Client: The target is a transcriptional regulatory protein from Alphaproteobacteria: MNVYYMPGHLIRRLNQMSTQVFSHHVQVAGYDLTPVQFAAMDAVRANPGLDQAGIAALIAYDRATIGGVIDRLEQKGLVTRSISKRDRRAREVALSDMGHKVYQDVLPTIVRVQGEILEGLTDDEQKQFLRLAEKALRSASNSYSKT

The starting antibody Fv, numbered sequentially along each chain, is: VH: EVQLVESGGGLVQPGGSLRLSCAASGFRFIAYWMNWVRQAPGKGLEWVGEIKIEPHSYTTHYAESVKGRFTISRDDSKNSLYLQMNSLKTEDTAVYYCARDNFGLFLELSLDEDMDPWGQGTTVTVSS VL: DIVMTQTPLSLSVTPGQPASISCKSSQSLVDDAGYLYLNWVLQKPGQSPQRLIYEASIRASGVPDRFSGSGSGTDFTLKISRVEAEDVGVYYCMQDKKGRTFGQGTKLEIK

The two are predicted to dock like this:
């Protein structure tokens, strides 16, 4: 078996390229954000009041990693945490006013990054690639969503 | 909370021009292809055209019935979609809808997002 | 251009009974990877259109499980297992493989 053509290996190489393209363009645009930091901001923007466990589940990262991500975003003044009125043991996360501004300012750059990651594909191939990836993730999510 | 609101419809004479607008909110407009669809009185739905996104050079495609007369554009900084209609004919009389395409470069991470939203429509009447 | 043909164009159904709508395309709506570019759209009276089914068989969010889609290639079917009063409206099939094209619509009414 040639490991370089296994689906898992190809996905890992695509992820490496994705991270490199993201880091390059976001830093050149003057923003200090990692891919997972942006994903966390996006999840919080779309679902205000979600706690850290909810954010981790939504963006498919482990709880230990997401705690550090939210801490860093809070240090940057981009998110706030507050004690939940429903459950005093839970910490709700929301974008700050600065977090909303940074999110909106960086969004055009993030769209360009996503386009560049796929630029080796035609428009129709990009459509097909994304639809197939989503289909595959639906099946995997049903099997492994609790790990 | 996803919303698409069309405006700019009205009464216009054959050969005239009209510009429609669609204001988008509640989703990442900049990341989605967008469509115009119309419905003549008492008739079915007819696709007018599509516009892609910046990574796809904002490429547009049109139905044959409107090609050369209609122009779709977008302003991502204003979350707005436009339809410039020139050389209007009586058969262009319809309710015009904007609609988000299924294709987007982002998956929306909202826990309660509805798929494939359409606007309320704006009425264009082409009559002498 | 891909032409979409629906049958029937009108249905009158007793509440609780099933309904079936056929859609044929002039070209295959499946790509080399097996993706199905067929959607079903409902326009209720006085409302904007809303998507019911995408990828030929996947229900959109909030769509009851009495709606099901099937088919491949050029032949597709929408079924409603038990028609309810709220299901009245015009049903369209729509392809999104090359541009978008709608069928003529099927008006569903309650007897």
């Amino acid at each position: 078996m040639n490991v370089y053509y296994m689906p898992g290996h190809l996905i890992r190489r695509l992820n490496q390229m994705s991270t490199q393209v993201f880091s390059h363009h976001v830093q050149v645009a003057g923003y200090d954000l990692t891919p997972v930091q942006f994903a966390a901001m996006d999840a919080v923007r779309a679902n205000p009041g979600l706690d850290q466990a909810g954010i981790a589940a939504l963006i498919a990262y482990d709880r230990a990693t997401i705690g550090g991500v939210i801490d860093r975003l809070e240090q940057k003044g981009l998110v706030t945490r507050s004690i939940s009125k429903r459950d005093r043991r839970a910490r709700e996360v929301a974008l700050s006013d600065m977090g909303h501004k940074v999110y909106q300012d960086v969004l055009p750059t993030i769209v360009r990054v996503q386009g560049e990651i796929l630029e080796g594909l035609t428009d129709d191939e990009q459509k097909q690639f994304l639809r197939l990836a989503e289909k595959a993730l639906r099946s995997a999510s049903n099997s492994y969503s609790k790990t | 909370e996803v919303q698409l609101v069309e405006s700019g419809g009205g009464l216009v004479q054959p050969g005239g021009s009209l510009r429609l607008s669609c204001a988008a909110s509640g989703f990442r407009f900049i990341a989605y292809w967008m469509n115009w669809v119309r419905q003549a009185p008492g008739k079915g739905l007819e696709w007018v055209g599509e516009i892609k996104i910046e990574p796809h050079s904002y490429t547009t495609h049109y139905a044959e019935s409107v090609k050369g007369r209609f122009t779709i554009s977008r302003d991502d900084s204003k979350n707005s979609l436009y339809l410039q209609m020139n050389s209007l004919k009586t058969e262009d009389t319809a309710v015009y809808y904007c609609a988000r395409d299924n294709f987007g470069l982002f998956l929306e991470l909202s826990l309660d997002e509805d798929m494939d939203p359409w606007g309320q429509g704006t009425t264009v009447t082409v009559s002498s | 251009d891909i032409v979409m043909t629906q049958t029937p164009l009108s249905l009158s159904v007793t509440p609780g009974q099933p309904a079936s709508i056929s859609c044929k395309s002039s070209q295959s709506l499946v790509d080399d990877a097996g993706y199905l570019y067929l959607n079903w759209v409902l326009q209720k009276p006085g409302q904007s259109p809303q998507r019911l089914i995408y990828e030929a068989s996947i229900r959109a969010s909030g769509v009851p499980d009495r709606f099901s889609g099937s088919g491949s290639g050029t032949d597709f079917t929408l079924k409603i297992s038990r028609v309810e009063a709220e299901d009245v409206g015009v049903y369209y099939c729509m392809q999104d493989k090359k541009g978008r094209t709608f069928g003529q619509g099927t008006k569903l009414e309650i007897k």

Consultant: All structures and binding outcomes here are computed predictions, not measurements.

Client: True or false: heavy-chain Phe106Leu would outperform the starting design.

Consultant: True, it is predicted to bind better, and it becomes the incumbent. In CDR-H3, phenylalanine rests against target Leu107, Ile110, Val111 and Gln114. Leucine gives up Leu107 but keeps the rest, so it may fit this largely hydrophobic helix face more comfortably in the present loop.

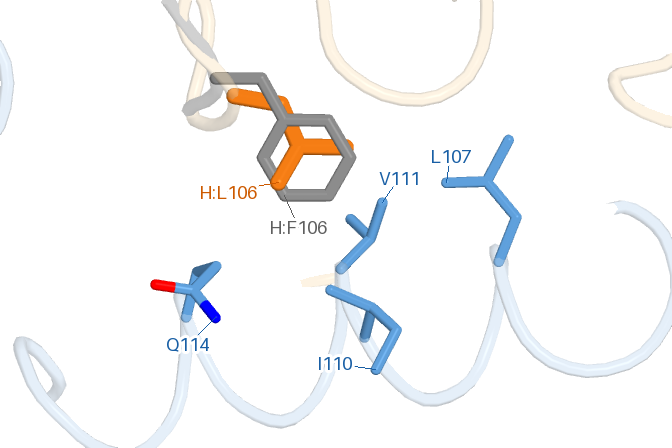
Heavy-chain Phe106Leu beside target Leu107, Ile110, Val111 and Gln114, with the old side chain gray, the new one orange and target residues blue. Only one of the repeated predictions is pictured each time, with dashes for its possible hydrogen bonds; only those that persist from model to model count as bonds in the text.

Client: So if I introduce light-chain Glu55Ile, does binding go down?

Consultant: Yes, predicted binding drops sharply. This CDR-L2 glutamate lies against target Arg131 in the incumbent and pairs with Arg138 in the starting design. The variant cannot be placed reliably, but isoleucine is presumably a poor partner for such a basic patch.

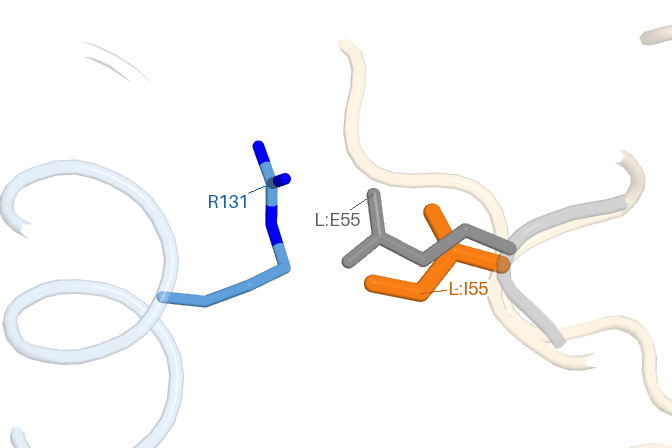
Light-chain Glu55Ile, overlaid on the earlier pose, near target Arg131.

Client: Tell me if heavy-chain His56Gly compromises binding.

Consultant: Yes, modelled binding is badly compromised. The CDR-H2 histidine touches target Asp123 and hydrogen-bonds to Gln126. No dependable pose emerges with glycine, which has no side chain for those contacts and may also loosen the loop.

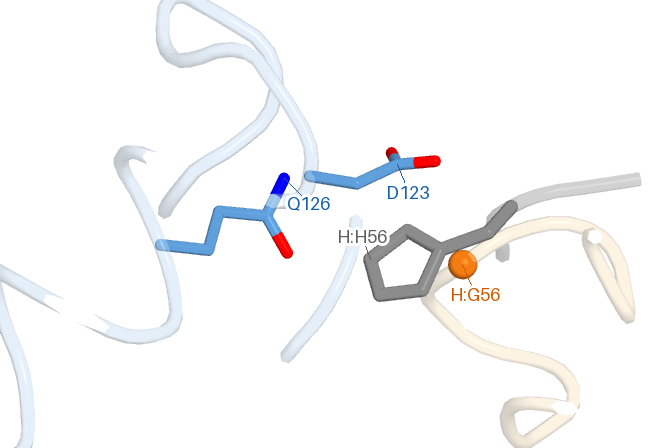
Heavy-chain His56Gly, overlaid on the earlier pose, near target Asp123 and Gln126.

Client: With light-chain Tyr35Leu, does the binder become less sticky?

Consultant: No, it is predicted to become stickier, and the mutation is kept. The CDR-L1 tyrosine leans only on target Arg131, whereas leucine also reaches Gln128 and Leu132, suggesting that a branched side chain nests better against this helix. Nearby, light-chain Asp32 gains a hydrogen bond to target Gln128, and light-chain Tyr37 settles against target Arg131.

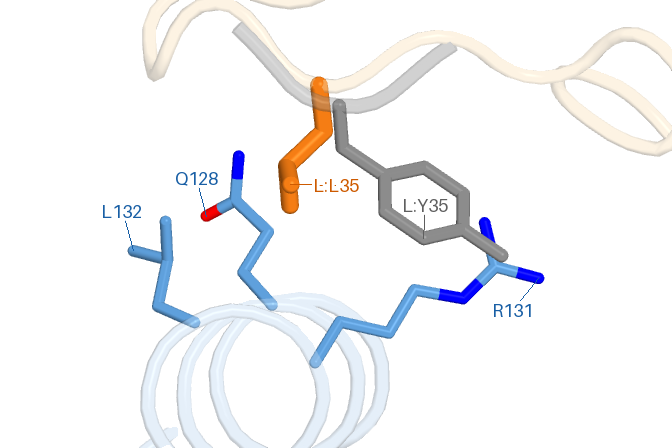
Light-chain Tyr35Leu beside target Gln128, Arg131 and Leu132.

Client: True or false: heavy-chain Arg28Pro + Leu105Phe + Glu108Asp + Leu109Ala would outperform the incumbent.

Consultant: True in the predictions, and all four are carried forward. In CDR-H1, Pro28 gives up arginine's salt bridge to target Asp42, but removes a positive charge beside target Arg45 and rests against that residue instead. In CDR-H3, Phe105 extends the contact from target Gln114 to Gly115, and Asp108 preserves the salt bridge to target Arg45. Ala109 leaves target Asp42, stays on Ala43 and makes a backbone hydrogen bond to Asn47.

Elsewhere, heavy-chain Ile30 gains target Val111, while heavy-chain Leu106 loses target Ile110 and Gln114. Less repulsion and broader aromatic packing could both help, but no single mutation can take the credit.

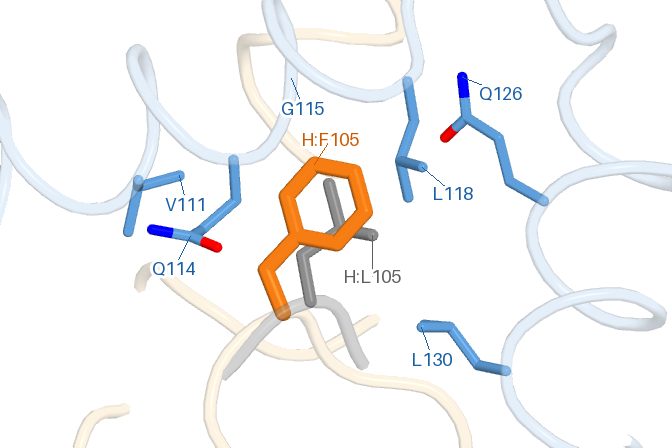
Heavy-chain Leu105Phe among target Val111, Gln114, Gly115 and Leu118.

Client: If I introduce heavy-chain Ala31Leu, does binding go down?

Consultant: Yes, computed binding drops. The CDR-H1 alanine only grazes target Val111, and leucine makes fuller contact. However, heavy-chain Leu106 shifts from target Phe38, its current partner, to Asp42, so the extra bulk may disturb neighbouring packing.

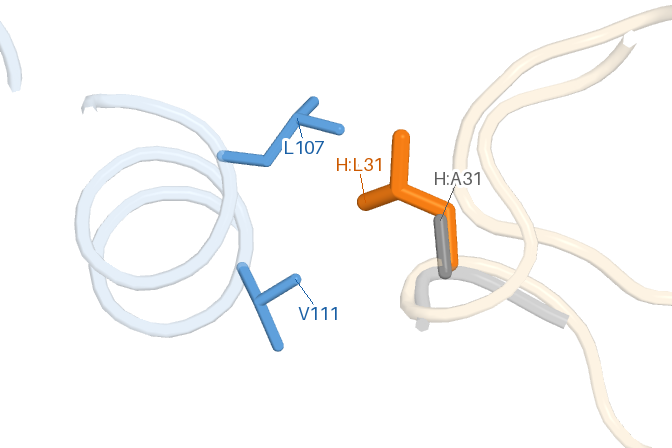
Heavy-chain Ala31Leu beside target Leu107 and Val111.

Client: Tell me if heavy-chain Leu106Phe compromises binding.

Consultant: No, predicted binding is intact but no better, so leucine stays. Phenylalanine keeps target Phe38 and adds Asp42, Leu107 and Ile110, to no evident benefit. Leucine's advantage in the first round apparently depends on its surroundings, which have since changed.

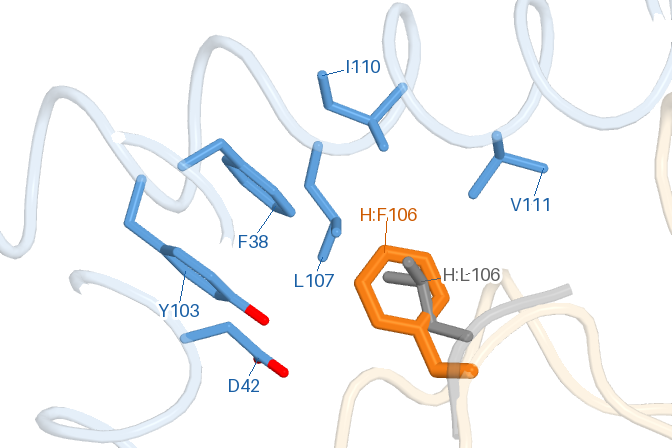
Heavy-chain Leu106Phe among target Phe38, Asp42, Leu107 and Ile110.

Client: Does heavy-chain Ala109Pro make the binder less sticky?

Consultant: No, it is modelled as about equally sticky, and the incumbent stands. Proline makes no lasting target contact, giving up alanine's packing against Ala43 and, having no amide hydrogen, the backbone bond to Asn47. Those contacts seem to contribute little.

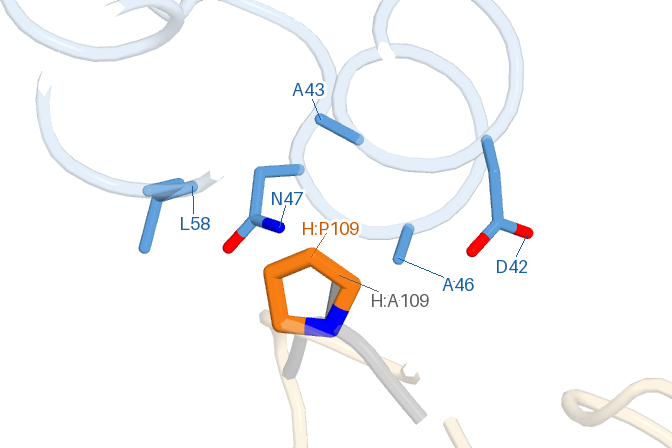
Heavy-chain Ala109Pro near target Asp42, Ala43, Ala46 and Asn47.

Client: True or false: heavy-chain Lys52Arg + Pro55Gly + Phe105Leu + light-chain Asp96Glu would outperform the incumbent.

Consultant: False, it is predicted to underperform by a wide margin. In CDR-H2, Arg52 loses lysine's salt bridge to target Asp123 and sits near the like-charged Lys127. Gly55 replaces proline's packing against target Val111 and Gly115 with backbone hydrogen bonds, and neighbouring heavy-chain Glu54 loses its salt bridge to target Arg112.

Heavy-chain Leu105 trades target Gly115 for Val111. Light-chain Glu96, in CDR-L3, still pairs with target Arg131 but drops the backbone bond to Lys127. Disrupted charge pairing is a plausible cause, though this round isolates nothing.

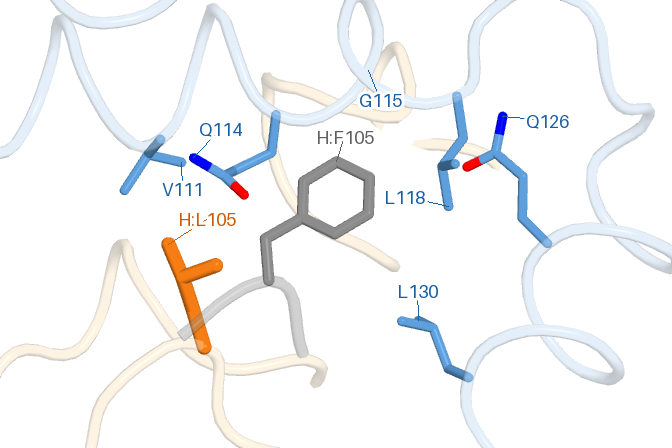
Heavy-chain Phe105Leu among target Val111, Gln114, Gly115 and Leu118.

Client: So if I introduce heavy-chain Ile30Asp + Phe105Asp + Asp108Gly + light-chain Ala33Leu, does binding go down?

Consultant: Yes, it is expected to fall steeply. Without a trustworthy pose, only the old contacts offer clues. Heavy-chain Ile30 covers target Leu107, Pro108 and Val111, and heavy-chain Phe105 covers target Gln114 and Gly115, so aspartates there would probably be costly to bury. Glycine removes the acid that pairs with target Arg45, while the light-chain leucine adds bulk where alanine meets target Leu132.

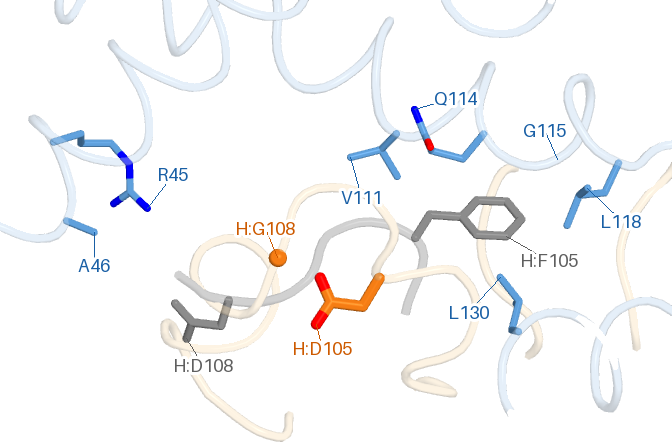
Heavy-chain Phe105Asp + Asp108Gly with target Arg45, Val111, Gln114 and Gly115.

Client: Tell me if heavy-chain Gly26Asn + His56Arg + Ala109Tyr + light-chain Tyr37Thr compromises binding.

Consultant: Yes, predicted binding is severely compromised. On the heavy chain, position 26 still only brushes target Arg45, Arg56 adds a salt bridge to target Asp123, and Tyr109 spreads onto target Asp42, Leu58 and Ile59. Against that, light-chain Thr37 scarcely reaches target Arg131, where tyrosine rests, and heavy-chain Pro55, Phe103 and Leu106 lose target Gly115, Gln126 and Phe38, respectively. These scattered losses may outweigh the gains.

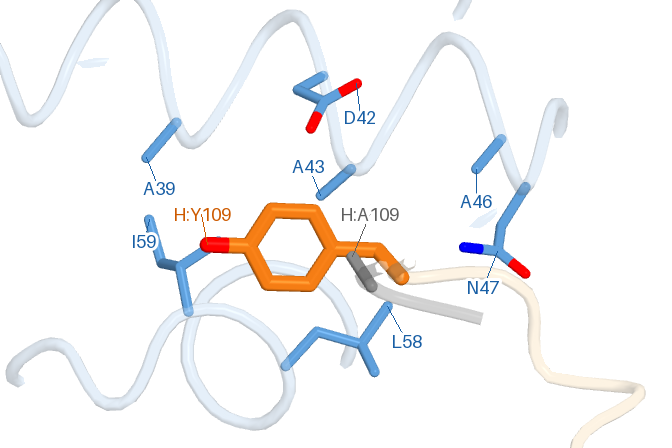
Heavy-chain Ala109Tyr among target Asp42, Ala43, Asn47, Leu58 and Ile59.

Client: With heavy-chain His56Tyr + Asp108Tyr + light-chain Leu35Glu + Glu55Tyr, does the binder become less sticky?

Consultant: Yes, far less sticky by prediction, and its placement is uncertain. The mutations remove the acids paired with target Arg45 and Arg138, replace the histidine bonded to target Gln126, and put a charge where leucine meets target Leu132. Any of these could contribute.

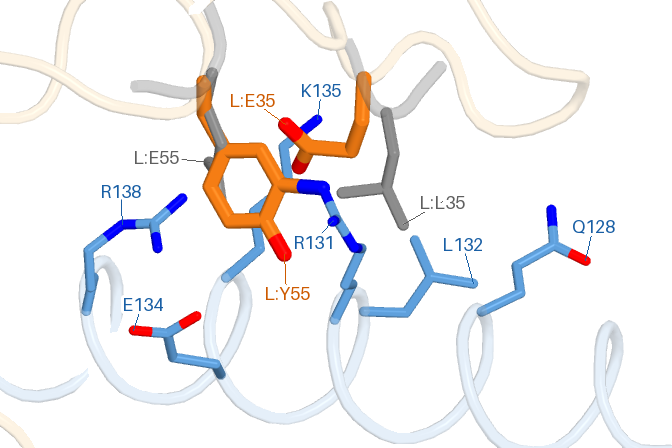
Light-chain Leu35Glu + Glu55Tyr with target Gln128, Arg131, Leu132 and Arg138.

Client: True or false: heavy-chain Leu107Arg would outperform the incumbent.

Consultant: False, the two are predicted to roughly tie, so leucine remains. This CDR-H3 residue hardly meets target Asp42, while arginine forms a salt bridge with target Glu134. Light-chain Glu55 also no longer sits near that like charge. The contacts do not explain why these changes bring no gain.

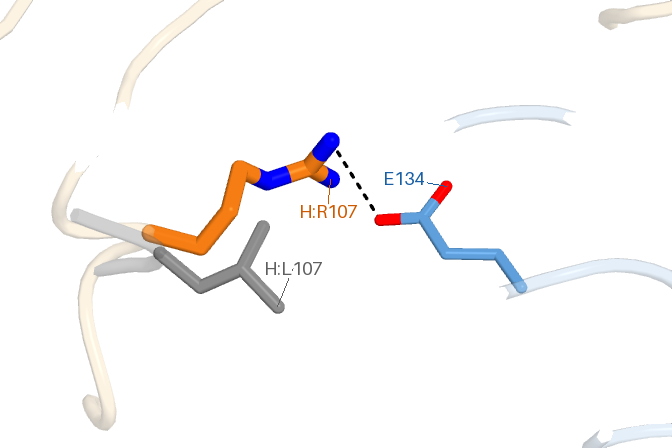
Heavy-chain Leu107Arg beside target Glu134.

Client: If I introduce heavy-chain His56Tyr alone, does binding go down?

Consultant: Yes, modelled binding drops. Tyrosine retains the contact with target Asp123 and the hydrogen bond to Gln126. It also presses against Gln126, which heavy-chain Phe103 no longer does, so the larger ring may displace a useful neighbour.

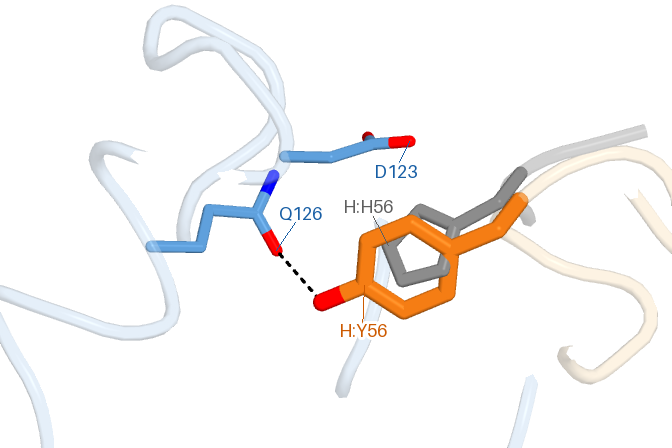
Heavy-chain His56Tyr beside target Asp123 and Gln126.

Client: Tell me if heavy-chain Pro28Trp compromises binding.

Consultant: Yes, computed binding is compromised. Tryptophan keeps target Leu107, leaves Arg45, reaches Phe38 and hydrogen-bonds to Tyr103. Meanwhile heavy-chain Leu106 loses target Phe38, as it does with heavy-chain Ala31Leu, again suggesting that bulk in CDR-H1 interferes with CDR-H3.

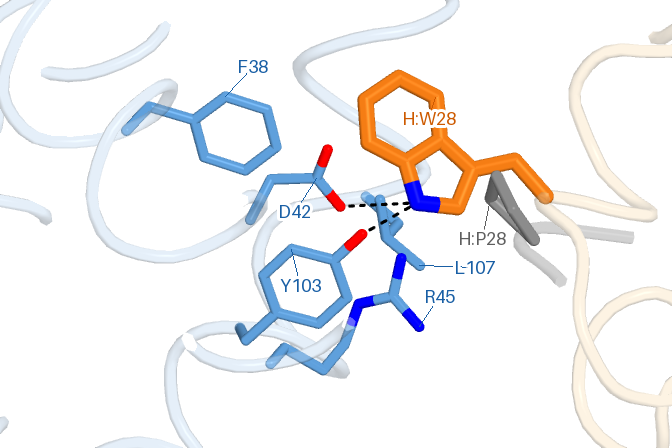
Heavy-chain Pro28Trp among target Phe38, Arg45, Tyr103 and Leu107.

Client: Does heavy-chain Ile30Leu + His56Arg + Asn102Asp + light-chain Ile58Glu make the binder less sticky?

Consultant: Yes, it is predicted to be less sticky. Heavy-chain Leu30 keeps isoleucine's partners, and heavy-chain Arg56 adds a salt bridge to target Asp123. Heavy-chain Asp102 and light-chain Glu58 turn glancing contacts into salt bridges with target Arg131 and Arg138, respectively. These contacts look favorable and do not account for the decline.

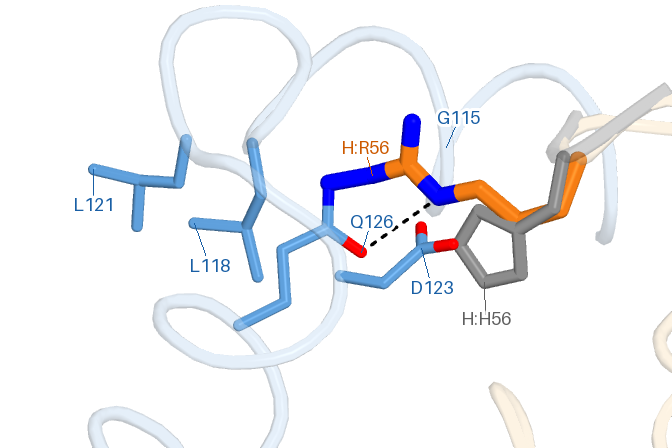
Heavy-chain His56Arg among target Leu118, Leu121, Asp123 and Gln126.

Client: Which design is best overall?

Consultant: The incumbent from the fifth round, with heavy-chain Arg28Pro + Leu105Phe + Phe106Leu + Glu108Asp + Leu109Ala + light-chain Tyr35Leu. It is predicted to bind far better than the start, with a confidently modelled interface. Its sequence is: VH: EVQLVESGGGLVQPGGSLRLSCAASGFPFIAYWMNWVRQAPGKGLEWVGEIKIEPHSYTTHYAESVKGRFTISRDDSKNSLYLQMNSLKTEDTAVYYCARDNFGFLLDASLDEDMDPWGQGTTVTVSS VL: DIVMTQTPLSLSVTPGQPASISCKSSQSLVDDAGLLYLNWVLQKPGQSPQRLIYEASIRASGVPDRFSGSGSGTDFTLKISRVEAEDVGVYYCMQDKKGRTFGQGTKLEIK

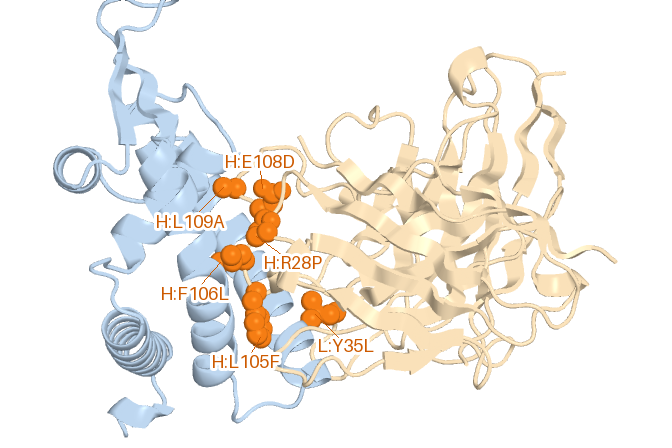
The whole final complex, with the target pale blue, the binder pale orange and side chains that differ from the start as orange spheres.

Client: What does this target want from a binder?

Consultant: The predictions favor nonpolar cover over the target helix from Leu107 to Gly115, supplied by heavy-chain Pro28, Ile30, Pro55 and Phe105. Along target Gln126 to Leu132, they favor leucine at light-chain 35, accompanied by the rings of light-chain Tyr37 and heavy-chain Phe103.

Among polar residues, single mutations most clearly support heavy-chain His56 at target Asp123 and Gln126, and light-chain Glu55 near target Arg131 and Arg138. The best design also pairs heavy-chain Lys52, Glu54 and Asp108 with target Asp123, Arg112 and Arg45, and light-chain Asp96 with target Arg131, though their separate contributions are untested. Heavy-chain positions 106, 107 and 109 tolerate some change.

The predictions argue against bulky residues at heavy-chain 28 and 31, replacing heavy-chain His56, and removing the acid at light-chain 55. Extra contacts and salt bridges do not reliably improve predicted binding, especially when existing packing is lost in exchange.